The target is a peptidase propeptide and YPEB domain-containing protein from Alphaproteobacteria.

Its sequence: MKHLILAAPFVLLVATPALADDRPPTPDERVRIEAALRGEGYTSWGSIELDDNRVWEVDDAIDDEGKEWDLELDTQSLAISKKDD

The starting antibody Fv, each chain numbered sequentially: VH: EVQLVQSGAEVKKPGASVKVSCKASGYTFTNGYIHWVRQAPGQGLEWIGGIKPKRGKTKYRQKFQGRVTMTADTSTSTVYMELSSLRSEDTAVYYCARKYLERRPGGVTRFIGVWGQGTLVTVSS VL: DVQVTQSPSSLSASVGDRVTITCRSSQSLLYGYGSNSLSWYLHKPGKAPQLLIYEASTRASGVPDRFSGSGSGTDFTLTISSLQPEDFATYYCMQYFENPLTFGQGTKVEIK

Structure prediction before any mutation:
């Protein structure tokens, strides 16, 4: 991208080769993710971010016994795919 | 009780790099992010990024991406922030700070409550 | 990014005055079960920022009762009910709902 041709055939690219960076969920995504966390019994959590378009990362999720976890949720099903204490 | 102790003041020339350390004590060096925040003279507080020491996961504010590197040494409970290609506008006091969990009736709350004493970095020729 | 904006940028006050500082967020800071991811700090030159209020309204340990926080969602207020000599400082709100963490521009409280 050098430069971007707005009305021209597709060429490269706006600015830099953007690696997919972490991003927060959209409001709709957040509603669904939070519902999934509540459904699994988590009572609070810290930040939620999309990790490189692969998984939802949920920091500091607290389960119903008060134990703290870092979670990864599948982007389509929202199932917990990884759980680290 | 938790304490964060930072390395001493630094004077650097433009184009150099600086590496500031932040040693944690009084708790197990664990999952929580250690954040780095700076304040340039006459300016407000600015978040630089953070590192989760256990797995070395980092998050950087976009304007620092490519110039900042954060690392952790869990054996010494120390995190480091290195800022390269220094410019005069990087002159600031750099703080590390830790996110904290507090369990309370009705749930768990989060806050950043423990800060290091600050490290003055001066960039001048 | 979530932006937080403080008002006023500075104010002059006398010991004993009631001081009110506002913080407005570009989006709601509510999460979980009604928690607000907003904190207030006091900052003096040469010292680390000192946490006053977290979760919008909870006073940190050791912080005098004259400091109180209120608000929810997007609008938040720090109140100092009777200003003391040690309270002349710059005050910041900070959102920690999502990265990047962002601070208000600061409110400098000066002696009149």
């Amino acid at each position: 991208m050098k430069h971007l041709i707005l009305a021209a055939p597709f060429v490269l690219l706006v600015a830099t080769p953007a690696l997919a960076d972490d991003r927060p969920p959209t409001p709709d995504e957040r509603v669904r993710i939070e519902a999934a966390l509540r459904g699994e019994g988590y009572t609070s959590w810290g930040s939620i971010e999309l990790d490189d378009n692969r998984v939802w990362e949920v920091d500091d999720a607290i389960d119903d016994e008060g134990k703290e976890w870092d979670l990864e949720l599948d982007t389509q099903s929202l199932a917990i795919s990884k759980k680290d204490d | 009780e938790v304490q964060l102790v930072q390395s001493g003041a630094e004077v650097k020339k433009p184009g150099a790099s600086v590496k500031v350390s932040c040693k944690a004590s009084g708790y197990t060096f664990t999952n929580g992010y250690i954040h780095w925040v700076r304040q340039a003279p006459g300016q407000g507080l600015e978040w630089i990024g953070g590192i989760k020491p256990k797995r070395g996961k980092t998050k950087y504010r976009q304007k620092f991406q490519g110039r900042v590197t954060m690392t952790a040494d869990t054996s010494t409970s120390t995190v480091y922030m290195e800022l390269s290609s220094l410019r005069s506008e990087d002159t600031a006091v750099y703080y590390c700070a830790r996110k904290y969990l507090e369990r309370r009736p009705g749930g768990v709350t989060r806050f950043i409550g423990v800060w290091g004493q600050g490290t003055l970095v001066t960039v001048s020729s | 990014d979530v932006q937080v904006t403080q008002s006023p940028s500075s104010l002059s006050a006398s010991v004993g005055d009631r001081v009110t500082i506002t913080c407005r967020s570009s989006q709601s800071l509510l999460y979980g079960y009604g928690s607000n991811s907003l904190s207030w700090y006091l900052h003096k030159p040469g010292k680390a920022p000192q946490l006053l209020i977290y979760e919008a309204s909870t006073r940190a340990s050791g912080v005098p009762d004259r400091f109180s926080g209120s608000g929810s969602g997007t609008d938040f207020t720090l109140t100092i009910s009777s200003l003391q000599p040690e309270d002349f400082a710059t005050y910041y709100c900070m959102q920690y709902f999502e990265n990047p963490l962002t601070f208000g521009q600061g409110t400098k409280v000066e002696i009149k």

None of these antibodies has been made or tested, so every structure and binding effect is a prediction.

The first step pairs heavy N31S with light S37D. Neither heavy Asn31 in CDR-H1 nor light Ser37 in CDR-L1 keeps a steady contact with the target. The pair is predicted to be tolerated, with no gain, so the starting antibody remains the working design. The variant cannot be placed reliably on the target, which leaves the behavior of the new side chains unknown.

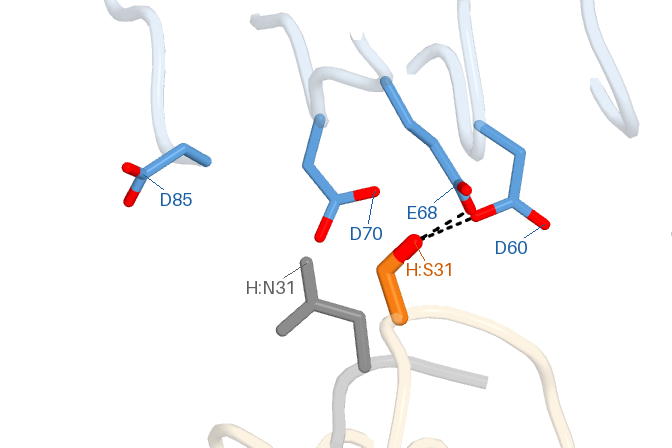
Heavy N31S, with the old side chain in gray, the new one in orange, and target Asp60, Glu68, Asp70 and Asp85 in blue. Dashes in these pictures mark polar contacts in a single prediction; the text counts only contacts that most of the models share.

Next comes light Y33Q, in CDR-L1, where the tyrosine rests against target Arg38 and Thr43. The variant scores level with the working design and is set aside. Glutamine finds no lasting partner, the backbone hydrogen bond from light Gly32 to target Arg38 disappears, and heavy Arg103 stops packing against target Gly66. These contacts apparently contribute little here.

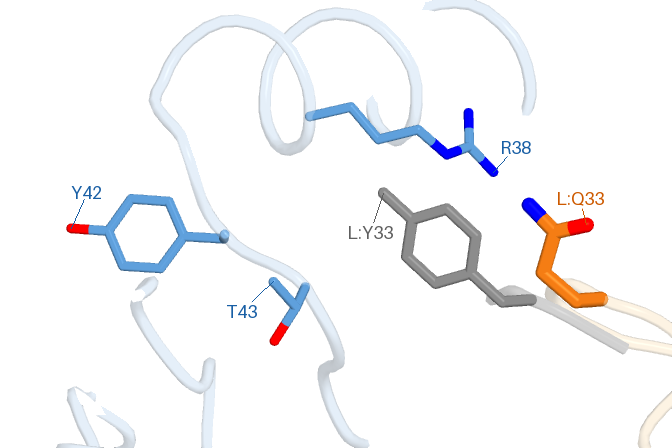
Light Y33Q beside target Arg38, Tyr42 and Thr43.

Light Y33I replaces the same ring, lying against target Arg38 and Thr43, with a branched hydrocarbon. The ranking is about the same, and tyrosine stays. Isoleucine also fails to settle against the target. With both a polar and a nonpolar replacement accepted, the ring's packing looks dispensable.

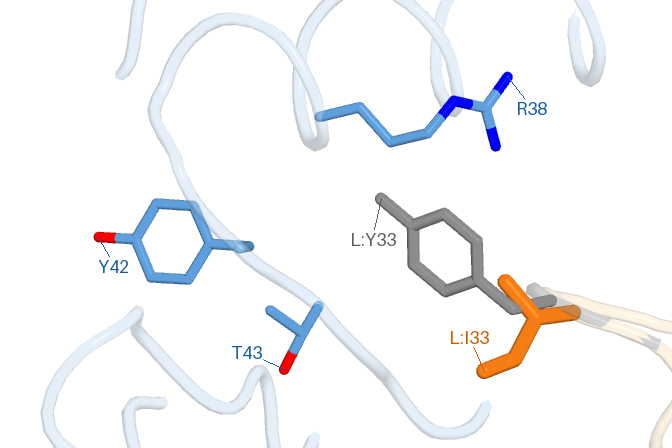
Light Y33I with target Arg38, Tyr42 and Thr43.

Heavy R103D reverses a charge in CDR-H3, where the arginine lies against target Gly66 and hydrogen-bonds to its backbone. The predicted effect is negative, and the swap is dropped. There is no dependable structure to inspect, but aspartate is short and cannot donate that hydrogen bond. It may also be repelled by nearby target Glu68.

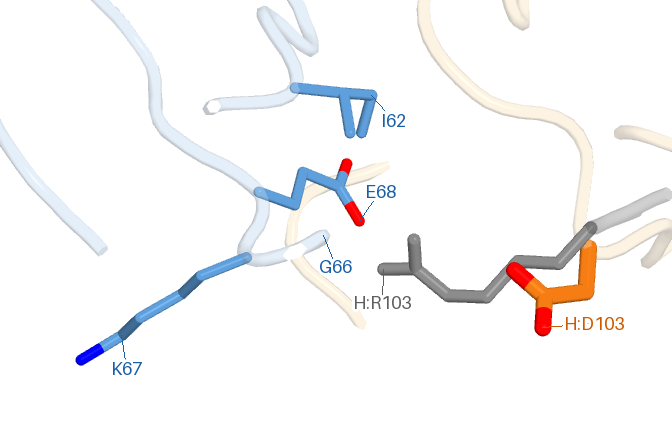
Heavy R103D laid onto the earlier design's pose, with target Ile62, Gly66, Lys67 and Glu68.

Further along CDR-H3, heavy R110K changes an arginine that hydrogen-bonds to the backbone of target Trp45 and Asp60 while leaning on Trp45 and Gly46. The modelled interaction holds steady, and the working design keeps arginine. Lysine takes up a different job, packing against target Asp60 and Glu68 and forming salt bridges with them. Elsewhere, light Gly32 gains a backbone hydrogen bond to target Glu34, heavy Arg103 lets go of target Gly66, and heavy Arg55 loses its packing on target Asp84 and sits near the like charge of target Lys82. The new salt bridges plausibly offset the losses.

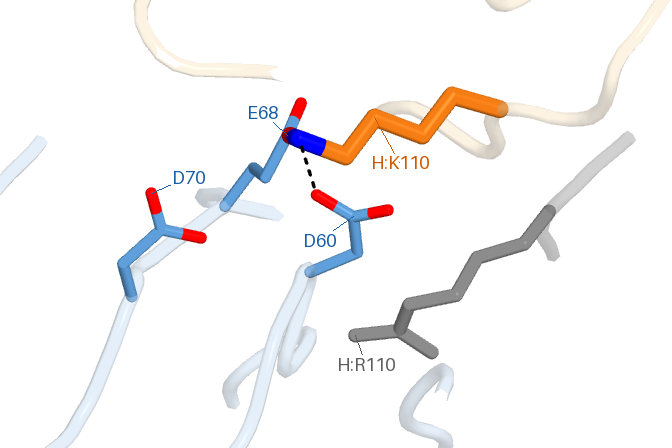
Heavy R110K, the old binder laid onto the new pose, with target Asp60, Glu68 and Asp70.

The following step combines heavy R110F with light F97K. Heavy Arg110 holds the target backbone at Trp45 and Asp60, while light Phe97 in CDR-L3 lies against target Arg30. This variant ranks worse and is not kept. Its pose is uncertain, and either swap could be responsible: phenylalanine has neither arginine's charge nor its hydrogen-bonding groups, and lysine would bring a positive charge close to target Arg30.

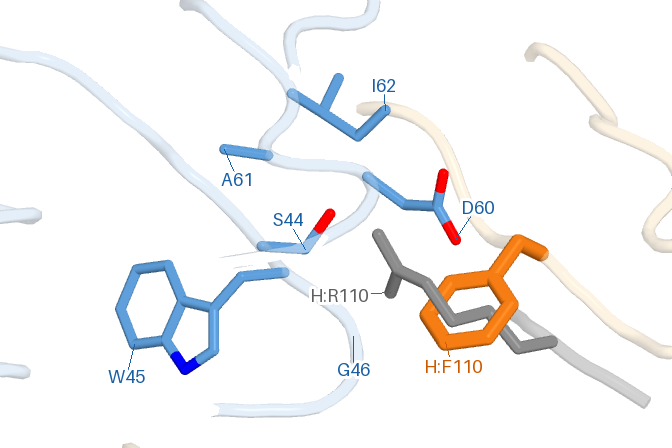
Heavy R110F among target Ser44, Trp45, Gly46, Asp60, Ala61 and Ile62.

Light Y33G removes altogether the side chain that touches target Arg38 and Thr43. The predicted effect is neutral, so the working design is unchanged. Although the variant's placement is unclear, the result agrees with glutamine and isoleucine: in this setting, the position seems to ask little of its side chain.

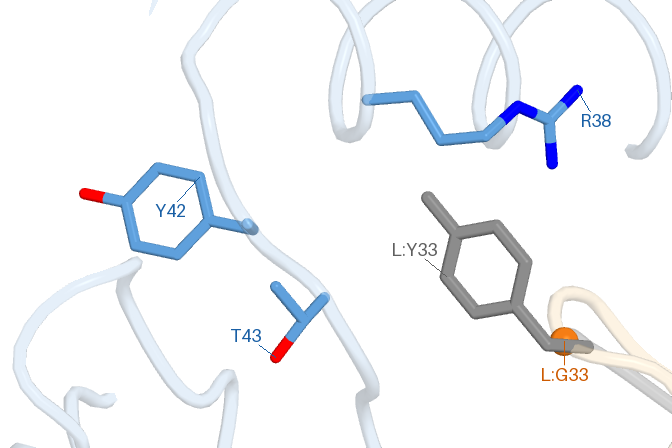
Light Y33G near target Arg38, Tyr42 and Thr43.

Light F97E puts an acid in place of the ring resting on target Arg30. It scores below the working design and is discarded. A salt bridge with that arginine looks possible on paper, but no trustworthy pose emerges to show one. Perhaps the site needs nonpolar surface against the arginine, or an added negative charge is unwelcome on so acidic a target.

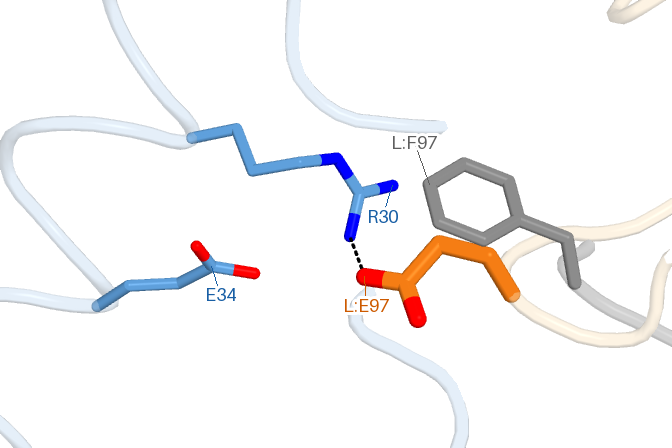
Light F97E with target Arg30 and Glu34.

Back in CDR-H1, heavy N31Y puts a large aromatic where asparagine has no regular partner. The variant ranks neither better nor worse, and asparagine remains. The geometry is unresolved, so there is no evidence that the ring reaches the target. Together with the earlier serine, this suggests a permissive position.

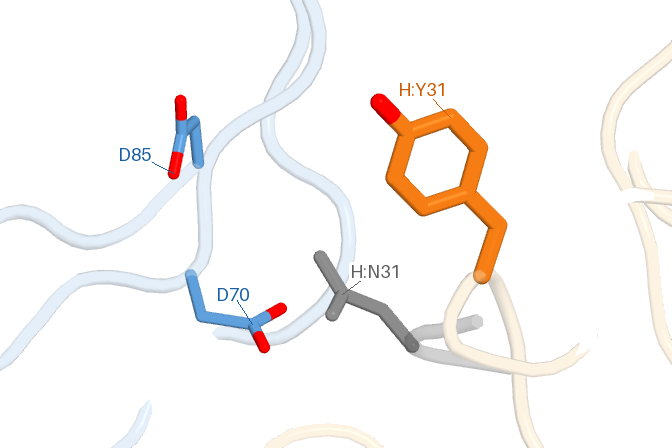
Heavy N31Y with target Asp70 and Asp85.

Light Y31H and light F97L arrive together. Light Tyr31, in CDR-L1, only grazes target Trp45, and light Phe97 sits against target Arg30. The modelled interaction gets stronger, and both swaps enter the working design. Histidine brushes target Glu34 and Trp45, while leucine preserves the packing on Arg30, consistent with a nonpolar preference there. Around them, heavy Arg110 gains packing on target Ser44, light Gly32 a backbone hydrogen bond to target Glu34, and light Tyr33 a hydrogen bond to the backbone of target Tyr42. Smaller side chains may let the loops settle closer, though neither swap can be credited alone.

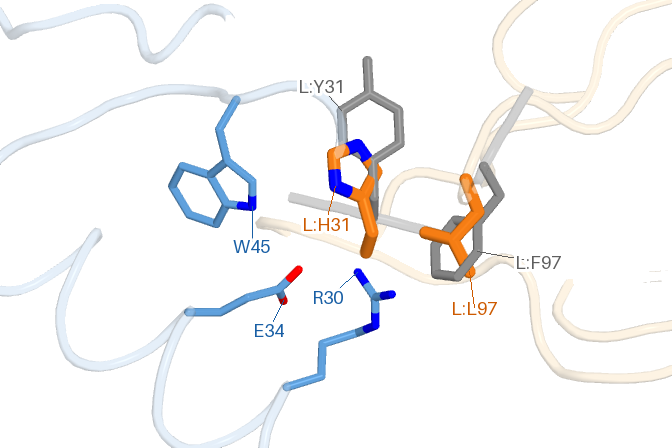
Light F97L and Y31H with target Arg30, Glu34 and Trp45.

Heavy K57N, in CDR-H2, replaces a lysine that forms a salt bridge with target Glu57. The swap is predicted to be damaging, so lysine stays. Asparagine, shorter and uncharged, makes no sustained contact with the target. With no other contact changing, the missing salt bridge is the likely cause.

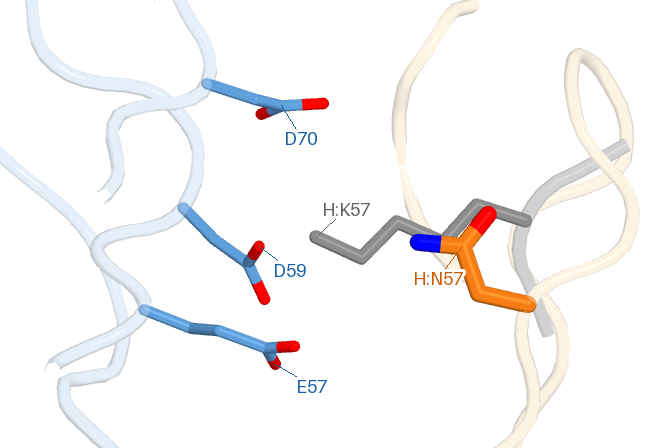
Heavy K57N near target Glu57, Asp59 and Asp70.

Another step joins heavy R110M to light E98V. Heavy Arg110 now lies along target Ser44, Trp45 and Gly46, hydrogen-bonding to Ser44 and to the backbone of Trp45 and Asp60. Light Glu98, in CDR-L3, touches target Pro24 and forms a salt bridge with target Arg30. The pair scores far below the working design and is dropped. No reliable pose is available, but both swaps exchange charged groups for nonpolar ones that cannot make the same polar bonds. How the cost divides between them is unknown.

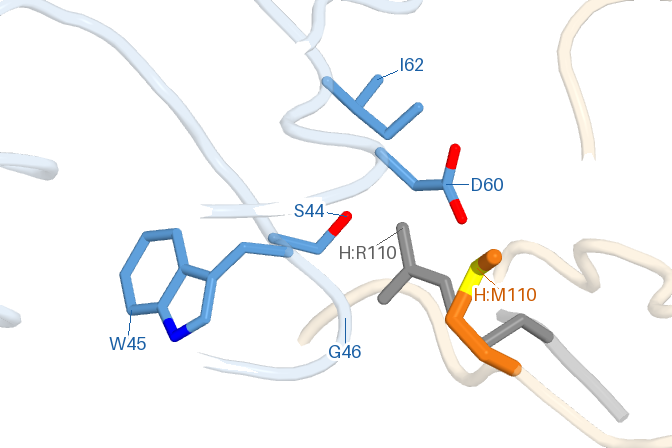
Heavy R110M with target Ser44, Trp45, Gly46, Asp60 and Ile62.

Light H31S shrinks a residue that has only glancing contact with target Glu34 and Trp45. The variant ranks far better and becomes the working design. Serine itself just skims Glu34, and the larger changes are elsewhere. Light Tyr33 gives up its contacts with target Arg38 and Tyr42 to pack against Ser44 and hydrogen-bond to the backbone of Trp45, while heavy Leu101 gains packing on target Asp60. A small residue at light position 31 probably makes room for its neighbors to fit more closely.

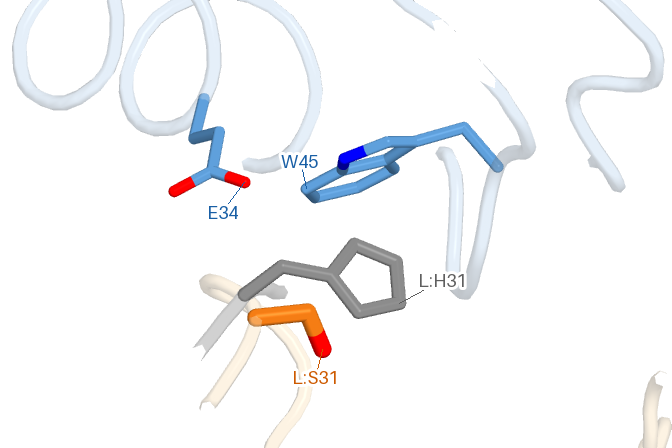
Light H31S beside target Glu34 and Trp45.

Heavy R55H alters a CDR-H2 arginine that forms salt bridges with target Asp70 and Asp84 and packs against the latter. It is predicted to be tolerated, but brings no advantage and is not adopted. Histidine hardly reaches target Asp70 and Asp85, while light Asn99 picks up packing on target Glu49. The contacts do not readily explain why these salt bridges are more expendable than that of heavy Lys57.

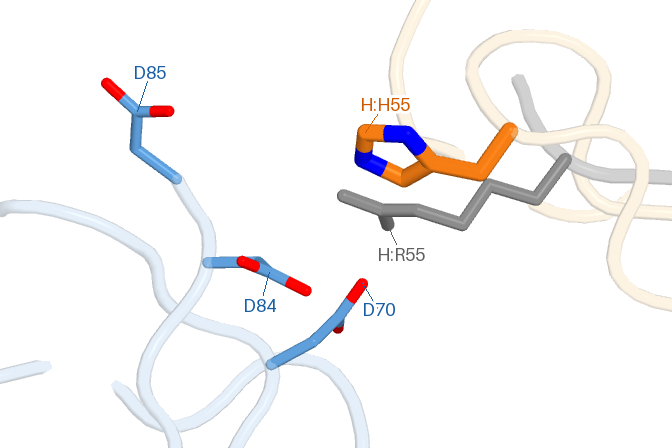
Heavy R55H with target Asp70, Asp84 and Asp85.

Heavy Y33H changes the CDR-H1 tyrosine that hydrogen-bonds to target Asp59. The predicted effect is positive, and histidine joins the working design. It makes only faint contact with target Asp59 and Asp60. Light Asn99 gains packing on target Glu49, and light Glu98 loses packing on target Arg30 but keeps the salt bridge. A smaller ring may sit more easily beside the acidic patch, although the contacts offer no clear account of the gain.

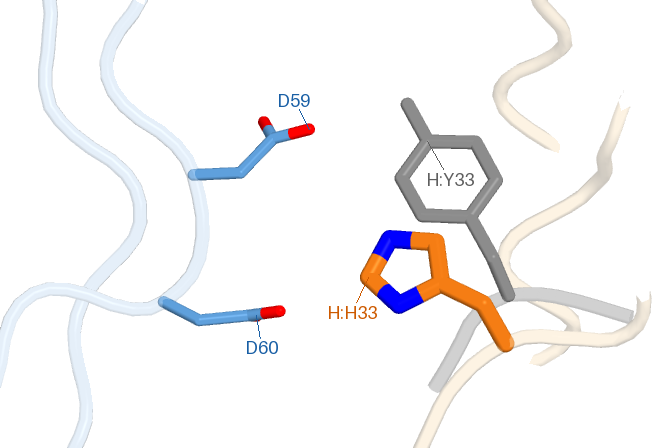
Heavy Y33H next to target Asp59 and Asp60.

Heavy R110N puts a short, neutral amide in place of the arginine that spans target Ser44, Trp45, Gly46 and Asp60. The modelled interaction gets much weaker, and arginine is retained. Asparagine hydrogen-bonds to target Asp60 but loses the rest. Heavy Val108 gains a backbone hydrogen bond to target Ser44, and light Asn99 loses its packing on target Glu49. Since lysine is tolerated in an earlier step, this position probably needs reach and positive charge, and polarity alone is not enough.

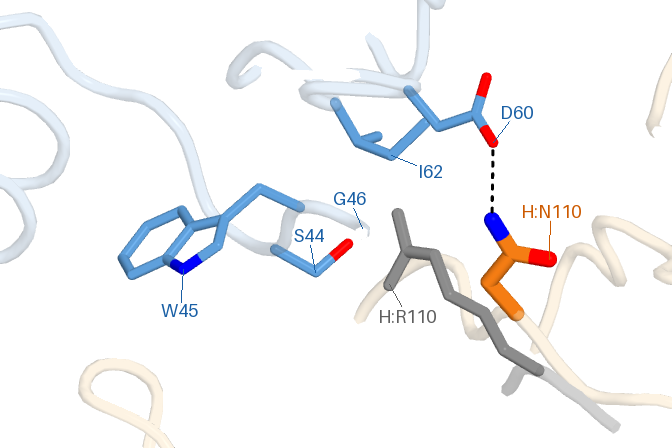
Heavy R110N among target Ser44, Trp45, Gly46, Asp60 and Ile62.

The best design of the series carries heavy Y33H, light Y31S and light F97L. It ranks far better than the start, and its interface is predicted with confidence.

Its sequence: VH: EVQLVQSGAEVKKPGASVKVSCKASGYTFTNGHIHWVRQAPGQGLEWIGGIKPKRGKTKYRQKFQGRVTMTADTSTSTVYMELSSLRSEDTAVYYCARKYLERRPGGVTRFIGVWGQGTLVTVSS VL: DVQVTQSPSSLSASVGDRVTITCRSSQSLLSGYGSNSLSWYLHKPGKAPQLLIYEASTRASGVPDRFSGSGSGTDFTLTISSLQPEDFATYYCMQYLENPLTFGQGTKVEIK

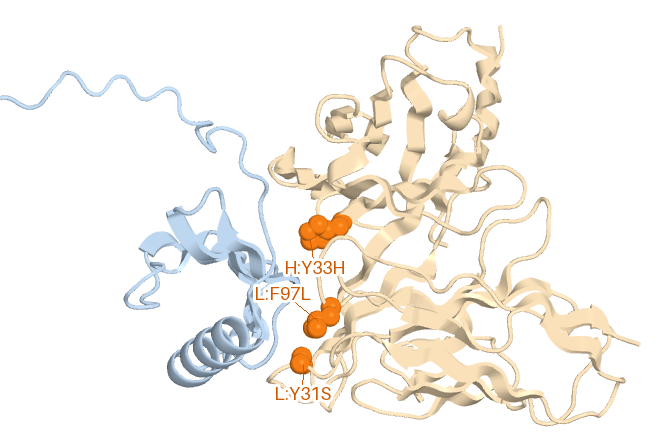
The whole final complex, with the target in pale blue, the antibody in pale orange, and side chains that differ from the start as orange spheres.

Against this acidic target, the predictions favor a heavy chain rich in long, positive side chains. Heavy Lys52 pairs with target Asp60, Glu68 and Asp70, heavy Lys57 with target Glu57, and heavy Lys59 with target Asp22, Glu49 and Glu57, though of these lysines only Lys57 is probed by a swap. In CDR-H3, heavy Arg110 holds target Ser44 through Gly46 and Asp60, and heavy Arg103 bonds to the backbone of target Gly66. Heavy Leu101 and Val108 add packing. Not every charge is needed, since heavy position 55 accepts histidine.

Around that core, the predictions favor less bulk: serine at light position 31 most clearly, and histidine over tyrosine at heavy position 33. Target Arg30 appears best served by a nonpolar residue at light position 97, with light Glu98 supplying the salt bridge. Heavy position 31 and light position 33 look permissive, although the latter is varied only before its tyrosine shifts toward target Trp45. The changes to avoid, by these predictions, are an acid at heavy position 103 or light position 97, and the loss of a long, positive side chain at heavy position 57 or, above all, 110.